# Shaping a minibinder against a bacterial NADH dehydrogenase

The target is a bacterial NADH dehydrogenase, or possibly one domain of it. Its binding site is built mostly from helices and loops, and mixes aromatic surfaces with charged side chains and exposed backbone.

Target sequence: MDVQQAVQSRKSVRDFLDTPVSEATLRKVIETATRAPSGGNLQPWHLHVVTGDALARLKALMQEKVSKGFNEVPEYEIYPPKLQSPYRDRRFEIGELMYRQLDIPREDKVARFEWFKRNFEFFGAPVGLFCTVDDNMGPPQWSDLGMILQTIMLLLRAEGLDSCAQESWSVYPKTISEFLGLPEHRKVFTGMAIGYANPDSPVNQITSPRAPLEENVEFIN

Starting binder, 64 residues: MTPKKEETLKILLSFVEWYVKQAGLDEEKFKPIYDEIESHIKNNEDYEMDGDDDLDDILHSFIQ

Folding the sequences together gives this model.
């Protein structure tokens, strides 16, 4: 698979087969992904790959935590306090597109929330990945985290694998920090579901729209 | 409303209240949404909740 094919075929998959992914494949992908650039070569990423019995224990823990509600303090803001156009409109559009593929109407808030909770099961994936970062790192280092995560997602495509990056895990930073045994000065950035896509699942058929090139890109001559 | 749906609705209320607080949103604006959810719980009613852009924004959060 060439670079263009990896980029064009990469999508957020939200329904996975339980087919195991070999540790050898995961190690190869992640080792190659460390070629991602970082400012000053700091390599500020810490990656935690959860599979097998550890993943089963995490999913059971999360089922219990979610059943008790939401009371943890986030370590960062996922969105600005009041998301405005065009960003709010784009988020609303992709949200309704997803729920339409799930056949969950806007009025069925209970079913939509049941779907949200699937995040904490990694959408059925056999592999969960977390990215963590030291708390003294700033915006450039957080941008470096995005670069290695995207590099992983592209390399997974070359192995016939799919993924879904998940900021939803930032809702439970204390729980995930304790599960992973993180040092005190470490933040949980994001998770990622990894596995083989369920090819029959309509939620995996979303092509997320992109703004026209000229809206976000300016050539200055 | 089934006991499972009632439990999910209580957890949804917790999620919405938590989100509004953490995102720095106006709690007064969301009070009608809290009251509607609480009414369905209290009356054990299996009614669909009305569409609301603000609640939809919360349920659209954490999509990739």
């Amino acid at each position: 698979m060439d670079v263009q094919q990896a980029v064009q075929s990469r999508k957020s998959v939200r329904d996975f087969l339980d087919t195991p992914v070999s540790e050898a494949t995961l190690r190869k992908v992640i080792e190659t992904a460390t070629r991602a650039p970082s400012g000053g070569n700091l390599q500020p990423w810490h990656l935690h790959v959860v599979t097998g019995d550890a993943l089963a224990r995490l999913k059971a823990l999360m089922q219990e935590k979610v059943s008790k509600g939401f009371n943890e303090v986030p370590e960062y803001e996922i969105y600005p306090p009041k998301l405005q156009s065009p960003y709010r409109d784009r988020r609303f559009e992709i949200g309704e597109l997803m729920y339409r593929q799930l056949d969950i109407p806007r009025e069925d808030k209970v079913a939509r929330f049941e779907w949200f909770k699937r995040n904490f099961e990694f959408f059925g994936a056999p592999v969960g990945l977390f990215c963590t970062v030291d708390d003294n790192m700033g915006p450039p280092q957080w941008s470096d985290l995005g670069m290695i995560l995207q590099t992983i997602m592209l390399l997974l495509r070359a192995e016939g694998l799919d993924s879904c990056a998940q900021e939803s895990w930032s809702v439970y930073p204390k729980t995930i920090s304790e599960f992973l045994g993180l040092p005190e000065h470490r933040k949980v950035f994001t998770g990622m579901a990894i596995g083989y896509a369920n090819p029959d699942s309509p939620v995996n058929q979303i092509t997320s729209p992109r703004a026209p090139l000229e809206e976000n890109v300016e050539f200055i001559n | 409303m089934t006991p499972k749906k009632e439990e999910t609705l209580k957890i949804l209320l917790s999620f919405v209240e938590w989100y509004v607080k953490q995102a720095g949103l106006d709690e007064e604006k969301f009070k009608p949404i809290y009251d509607e959810i609480e009414s369905h719980i209290k009356n054990n009613e299996d009614y669909e909740m009305d569409g609301d852009d603000d609640l939809d924004d919360i349920l659209h959060s954490f999509i990739q």

All structures and binding outcomes here come from computation, and none has been measured. The binder meets the target through helix 1, helix 3, the loop before helix 3 and a C-terminal tail. Each new design is made from, and compared with, the best so far, called the working design.

## Helix 1 and the binder's loops

Problem: What does I11Q do in helix 1?

Solution: It comes out ahead in the prediction and becomes the working design. Isoleucine rests against target V66, S67 and F113. Glutamine keeps those contacts and adds a hydrogen bond to target K117. The position seems to suit a side chain with a nonpolar stem and a polar tip.

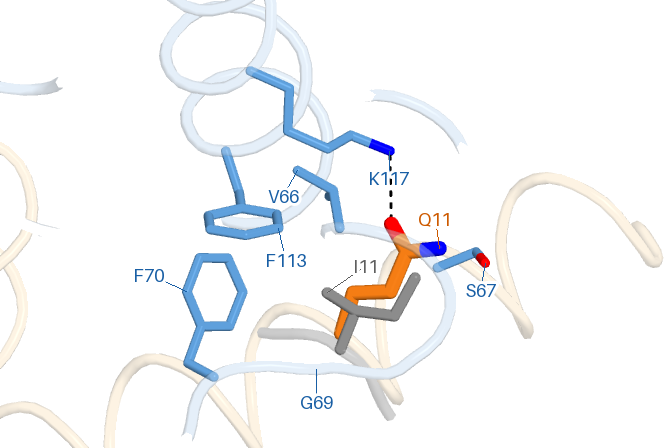
I11Q is shown with the old side chain in gray, the new one in orange and target residues, including V66, S67, F113 and K117, in blue. These views use one predicted model apiece and draw its polar contacts as dashes; the text follows the consensus of the predictions, so the two can differ.

Problem: How does Q11I fare together with A23N in helix 1 and D52N in the loop before helix 3?

Solution: The design underperforms in silico and is dropped. Isoleucine gives up the bond to target K117 and the contact with V66, while binder positions 23 and 52 only graze the target before and after. Undoing the earlier gain is a likely cause, though the other edits may contribute.

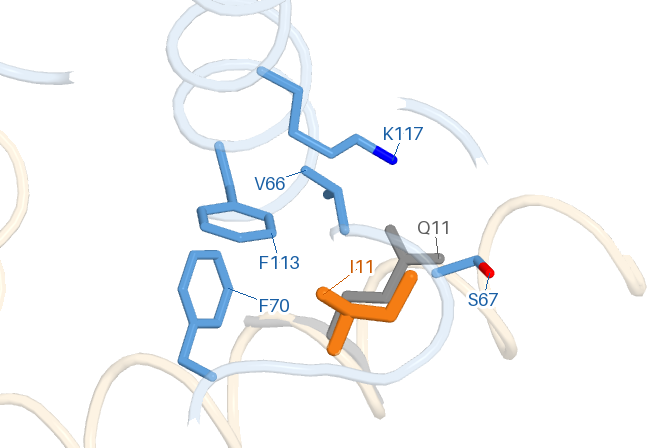
Q11I is shown beside target V66, S67, F113 and K117.

Problem: What follows from L9I in helix 1?

Solution: The prediction is essentially unchanged, so L9 stays. Leucine only brushes target V110, whereas isoleucine settles against it, as do binder L12 and Y47. This extra nonpolar contact brings no evident benefit.

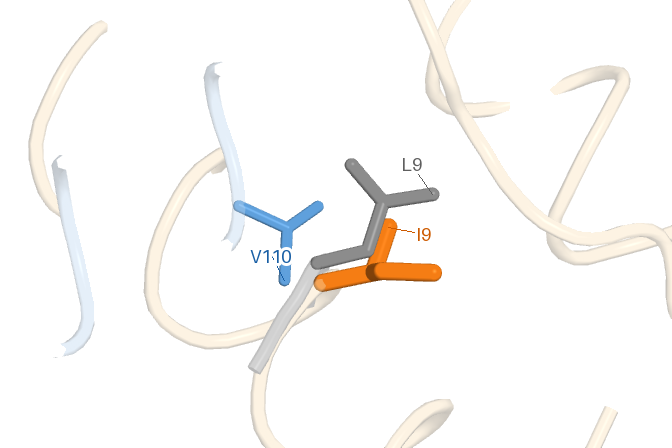
L9I is shown next to target V110.

Problem: What happens when L12F and A23I in helix 1 join F62W in the tail?

Solution: The combination is strongly disfavored by the calculation and is discarded. Binder F12 touches target K109 and F113 as leucine does, and I23 loses a faint contact with target P81. Binder W62 keeps target I78, F116 and V171 but loses E167 and S168, while binder L59 loses its hold on target Y99 and K109. The larger rings may fit poorly, but no single edit can be blamed.

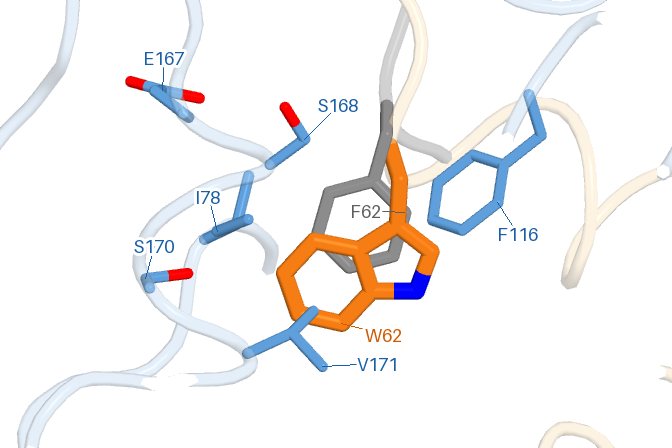
F62W is shown among target I78, F116, E167, S168 and V171.

## The tail and the length of helix 1

Problem: How does the tail respond to S61A?

Solution: The edit is computed to be neutral and is not kept. Alanine loses serine's hydrogen bond to target R91 and its packing against Y79, but the backbone bond to Y79 survives. The hydroxyl appears dispensable.

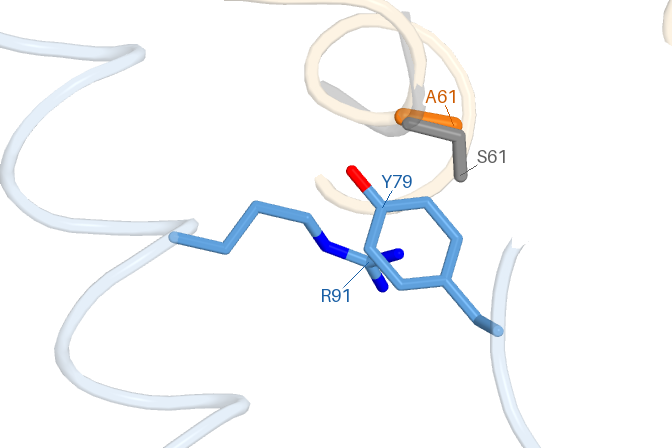
S61A is shown with target Y79 and R91.

Problem: What is the effect of Q11W in helix 1?

Solution: It comes out far behind in the prediction, and Q11 stays. Tryptophan bonds to the backbone of target V66 and lies against K117, but lacks glutamine's hydrogen bond to that lysine and its contact with S67. Contacts also drop away in helix 3 and the tail. The bulky ring probably costs a useful polar pairing and may shift the binder.

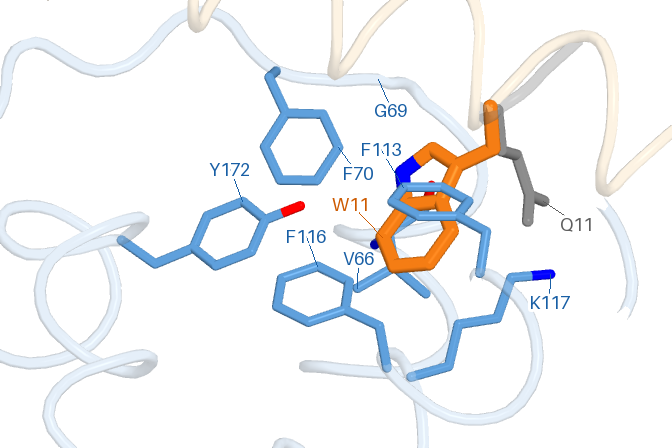
Q11W is shown among target V66, F70, F113 and K117.

Problem: Where does E7L in helix 1 leave the design?

Solution: It performs about the same in silico, so E7 remains. Glutamate and leucine both merely skim target S67, which may explain why removing the charge matters so little.

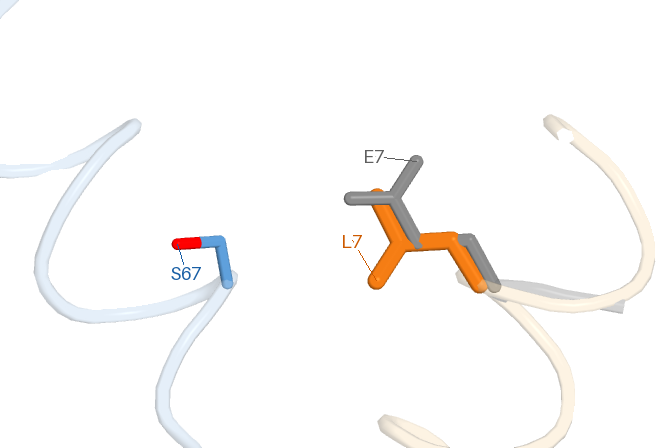
E7L is shown near target S67.

Problem: What comes of Q22Y, farther along helix 1?

Solution: The calculation has no clear preference, and Q22 stays. Tyrosine keeps the contact with target P74 and extends it to V73. Meanwhile binder S61 loses its contacts and F62 takes over the backbone bond to target Y79, so gains and losses may cancel.

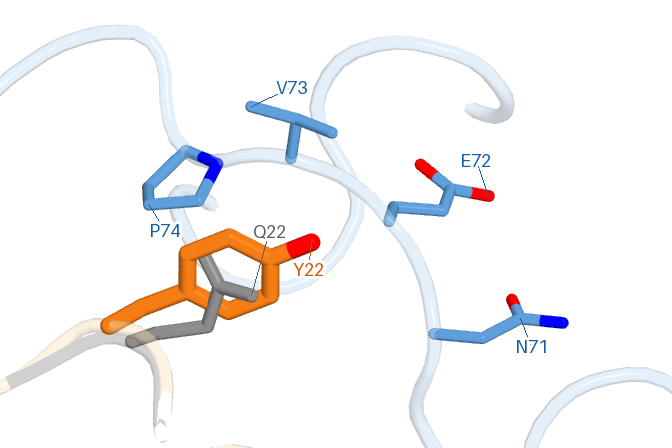
Q22Y is shown beside target N71, E72, V73 and P74.

Problem: How does Q64V fare at the tip of the tail?

Solution: It is computed to be unfavorable and is set aside. Glutamine lies along target A165, Q166 and E167 and hydrogen-bonds to E167, while its backbone bonds to target S12 and R14. Valine touches target C164 and A165 and keeps only the bond to R14. A short nonpolar side chain seems unable to sustain this polar network.

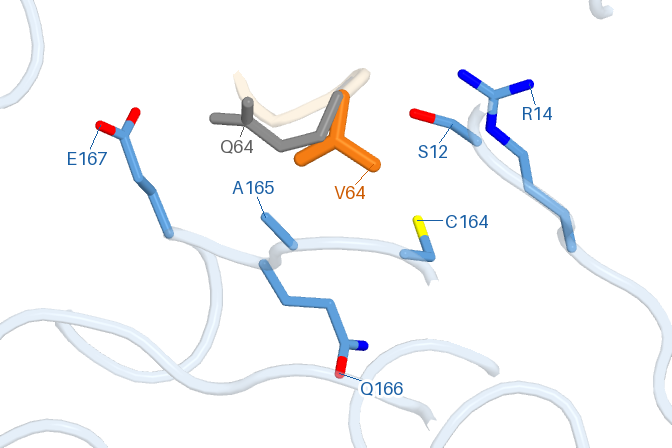
Q64V is shown with target S12, R14, C164, A165, Q166 and E167.

Problem: What does F62Y do in the tail?

Solution: It comes out level in the prediction, so F62 is retained. Both rings nestle among target I78, F116, E167, S168 and V171, suggesting room for the hydroxyl. Backbone bonds from binder L59 to target Y99 and from binder Q64 to target S12 disappear without evident cost.

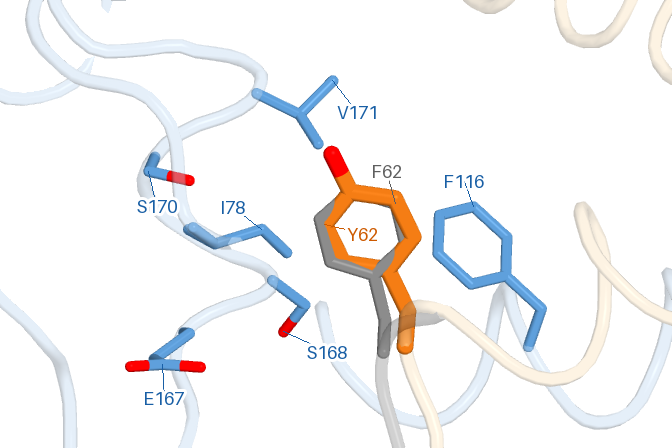
F62Y is shown among target I78, F116, E167, S168 and V171.

## Helix 3, its preceding loop and the ends of the chain

Problem: What is the result of D53P at the start of helix 3?

Solution: The computed outcome hardly moves, and D53 stays. Proline gives up the salt bridge to target R106 and only grazes R88. That bridge may be expendable, or proline's general suitability for the start of a helix may offset the loss.

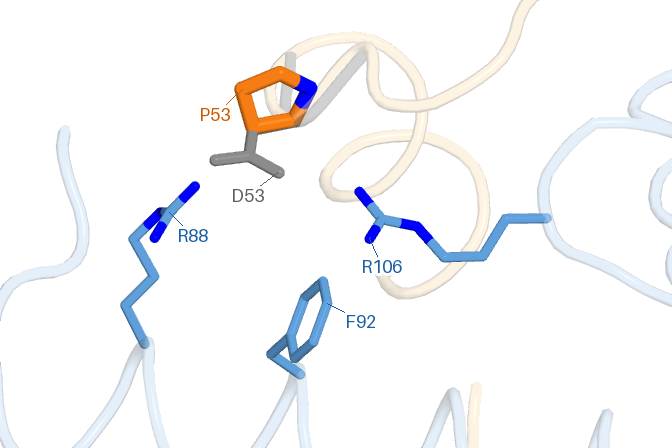
D53P is shown with target R88, F92 and R106.

Problem: How does Y47F fare in the loop before helix 3?

Solution: It is favored by the calculation and joins Q11 in the working design. Tyrosine leans on target K109, while phenylalanine also reaches V110. Without the hydroxyl, the ring plausibly suits the nonpolar patch formed by the valine and the lysine's stem. The gain comes despite lost tail contacts with target Y79 and G95.

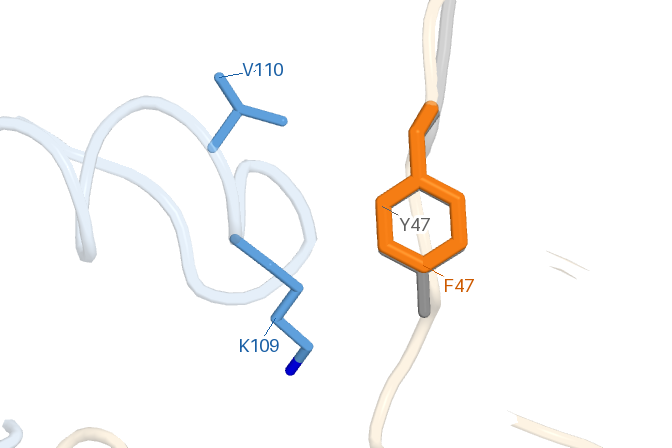
Y47F is shown beside target K109 and V110.

Problem: What do A23Q in helix 1, E48Y in the loop and Q64N in the tail do together?

Solution: They roughly tie with the working design in silico and are not adopted. Binder Q23 stays at the fringe, and Y48 adds target D108 to the existing contact with E107. Binder N64 keeps the backbone bonds to target S12 and R14, and trades some of glutamine's interactions with Q166 and E167 for a bond to N119. An amide seems to preserve much of the network, though opposing effects could be hidden.

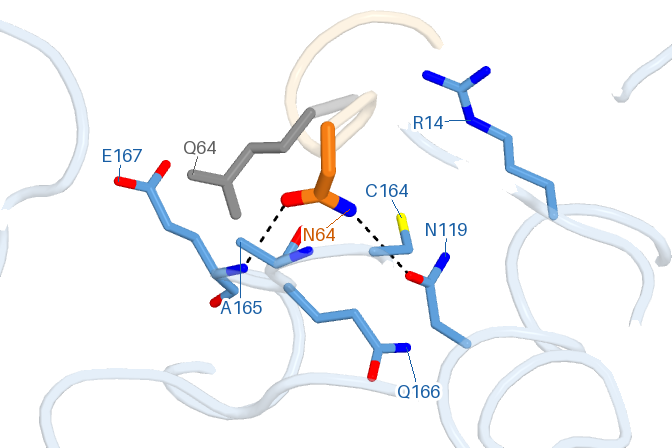
Q64N is shown with target R14, N119, A165, Q166 and E167.

Problem: What follows from L55V in helix 3?

Solution: The design comes out behind in the prediction, so L55 stays. Both side chains touch target K109, but with valine, binder F47 loses target V110, binder D56 no longer packs against target R106, and binder L59 loses its bond to target Y99. Some tail contacts return. Valine is shorter and less suited to helices, so it may unsettle its neighbors.

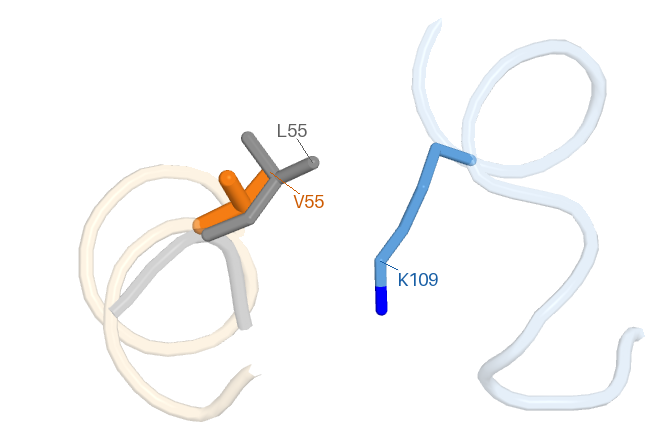
L55V is shown next to target K109.

Problem: What happens when T8S in helix 1 accompanies E48Y and D50E in the loop?

Solution: This design outperforms the working design in silico, and all three edits are kept. Binder S8 retains the hydrogen bond to target E114 but leaves V110. Binder Y48 covers target D108 as well as E107. Binder D50 sits close to the like charge of target E107, whereas E50 scarcely meets it. Less repulsion at this acidic loop is a plausible reason, but no edit is tested alone.

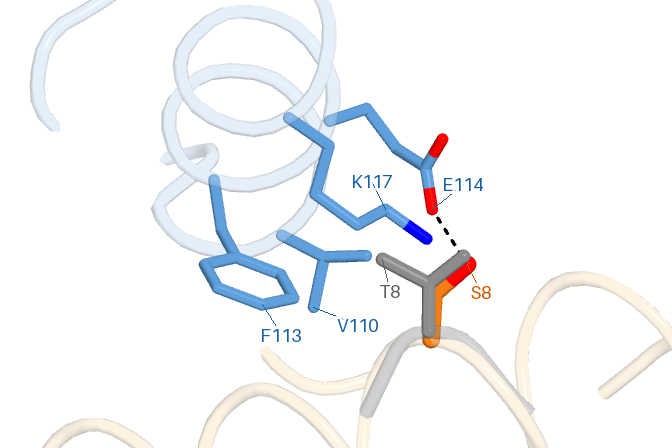
T8S is shown with target V110, F113, E114 and K117.

## The whole interface

The best design carries T8S, I11Q, Y47F, E48Y and D50E. It comes out far ahead of the start in the prediction, and its interface is modelled with confidence.

Final binder: MTPKKEESLKQLLSFVEWYVKQAGLDEEKFKPIYDEIESHIKNNEDFYMEGDDDLDDILHSFIQ

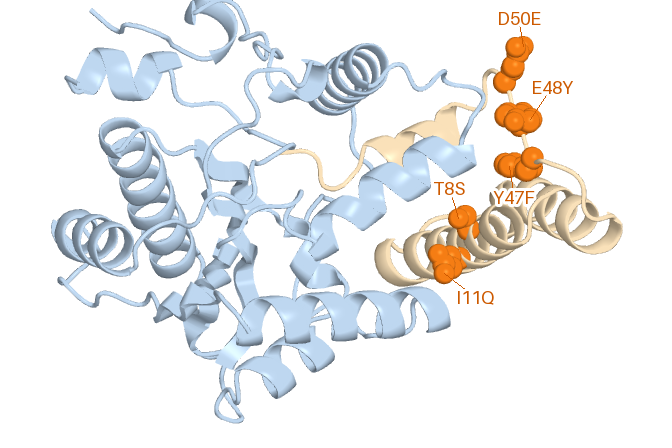
The final complex is shown with the target in pale blue, the binder in pale orange and the side chains that differ from the start as orange spheres.

The predictions favor a binder that covers the target's nonpolar surfaces and meets the polar groups around them. In helix 1, L12, F15 and W18 spread over target F70, F113, F116 and their neighbors. In helix 3, aspartates pair with target R88, R106 and K109, while L59 and H60 sit by target Y99. Most of these binder residues are never varied alone, so their importance is inferred from contacts.

Among the edited binder positions, the predictions favor glutamine at 11 to reach target K117, phenylalanine at 47 against target K109 and V110, and leucine at 55. They accept phenylalanine or tyrosine at 62 and point to an amide at 64. Serine at 8, tyrosine at 48 and glutamate at 50 are favored as a set. They argue against tryptophan at 11, valine at 55 or 64, and the combination of L12F, A23I and F62W.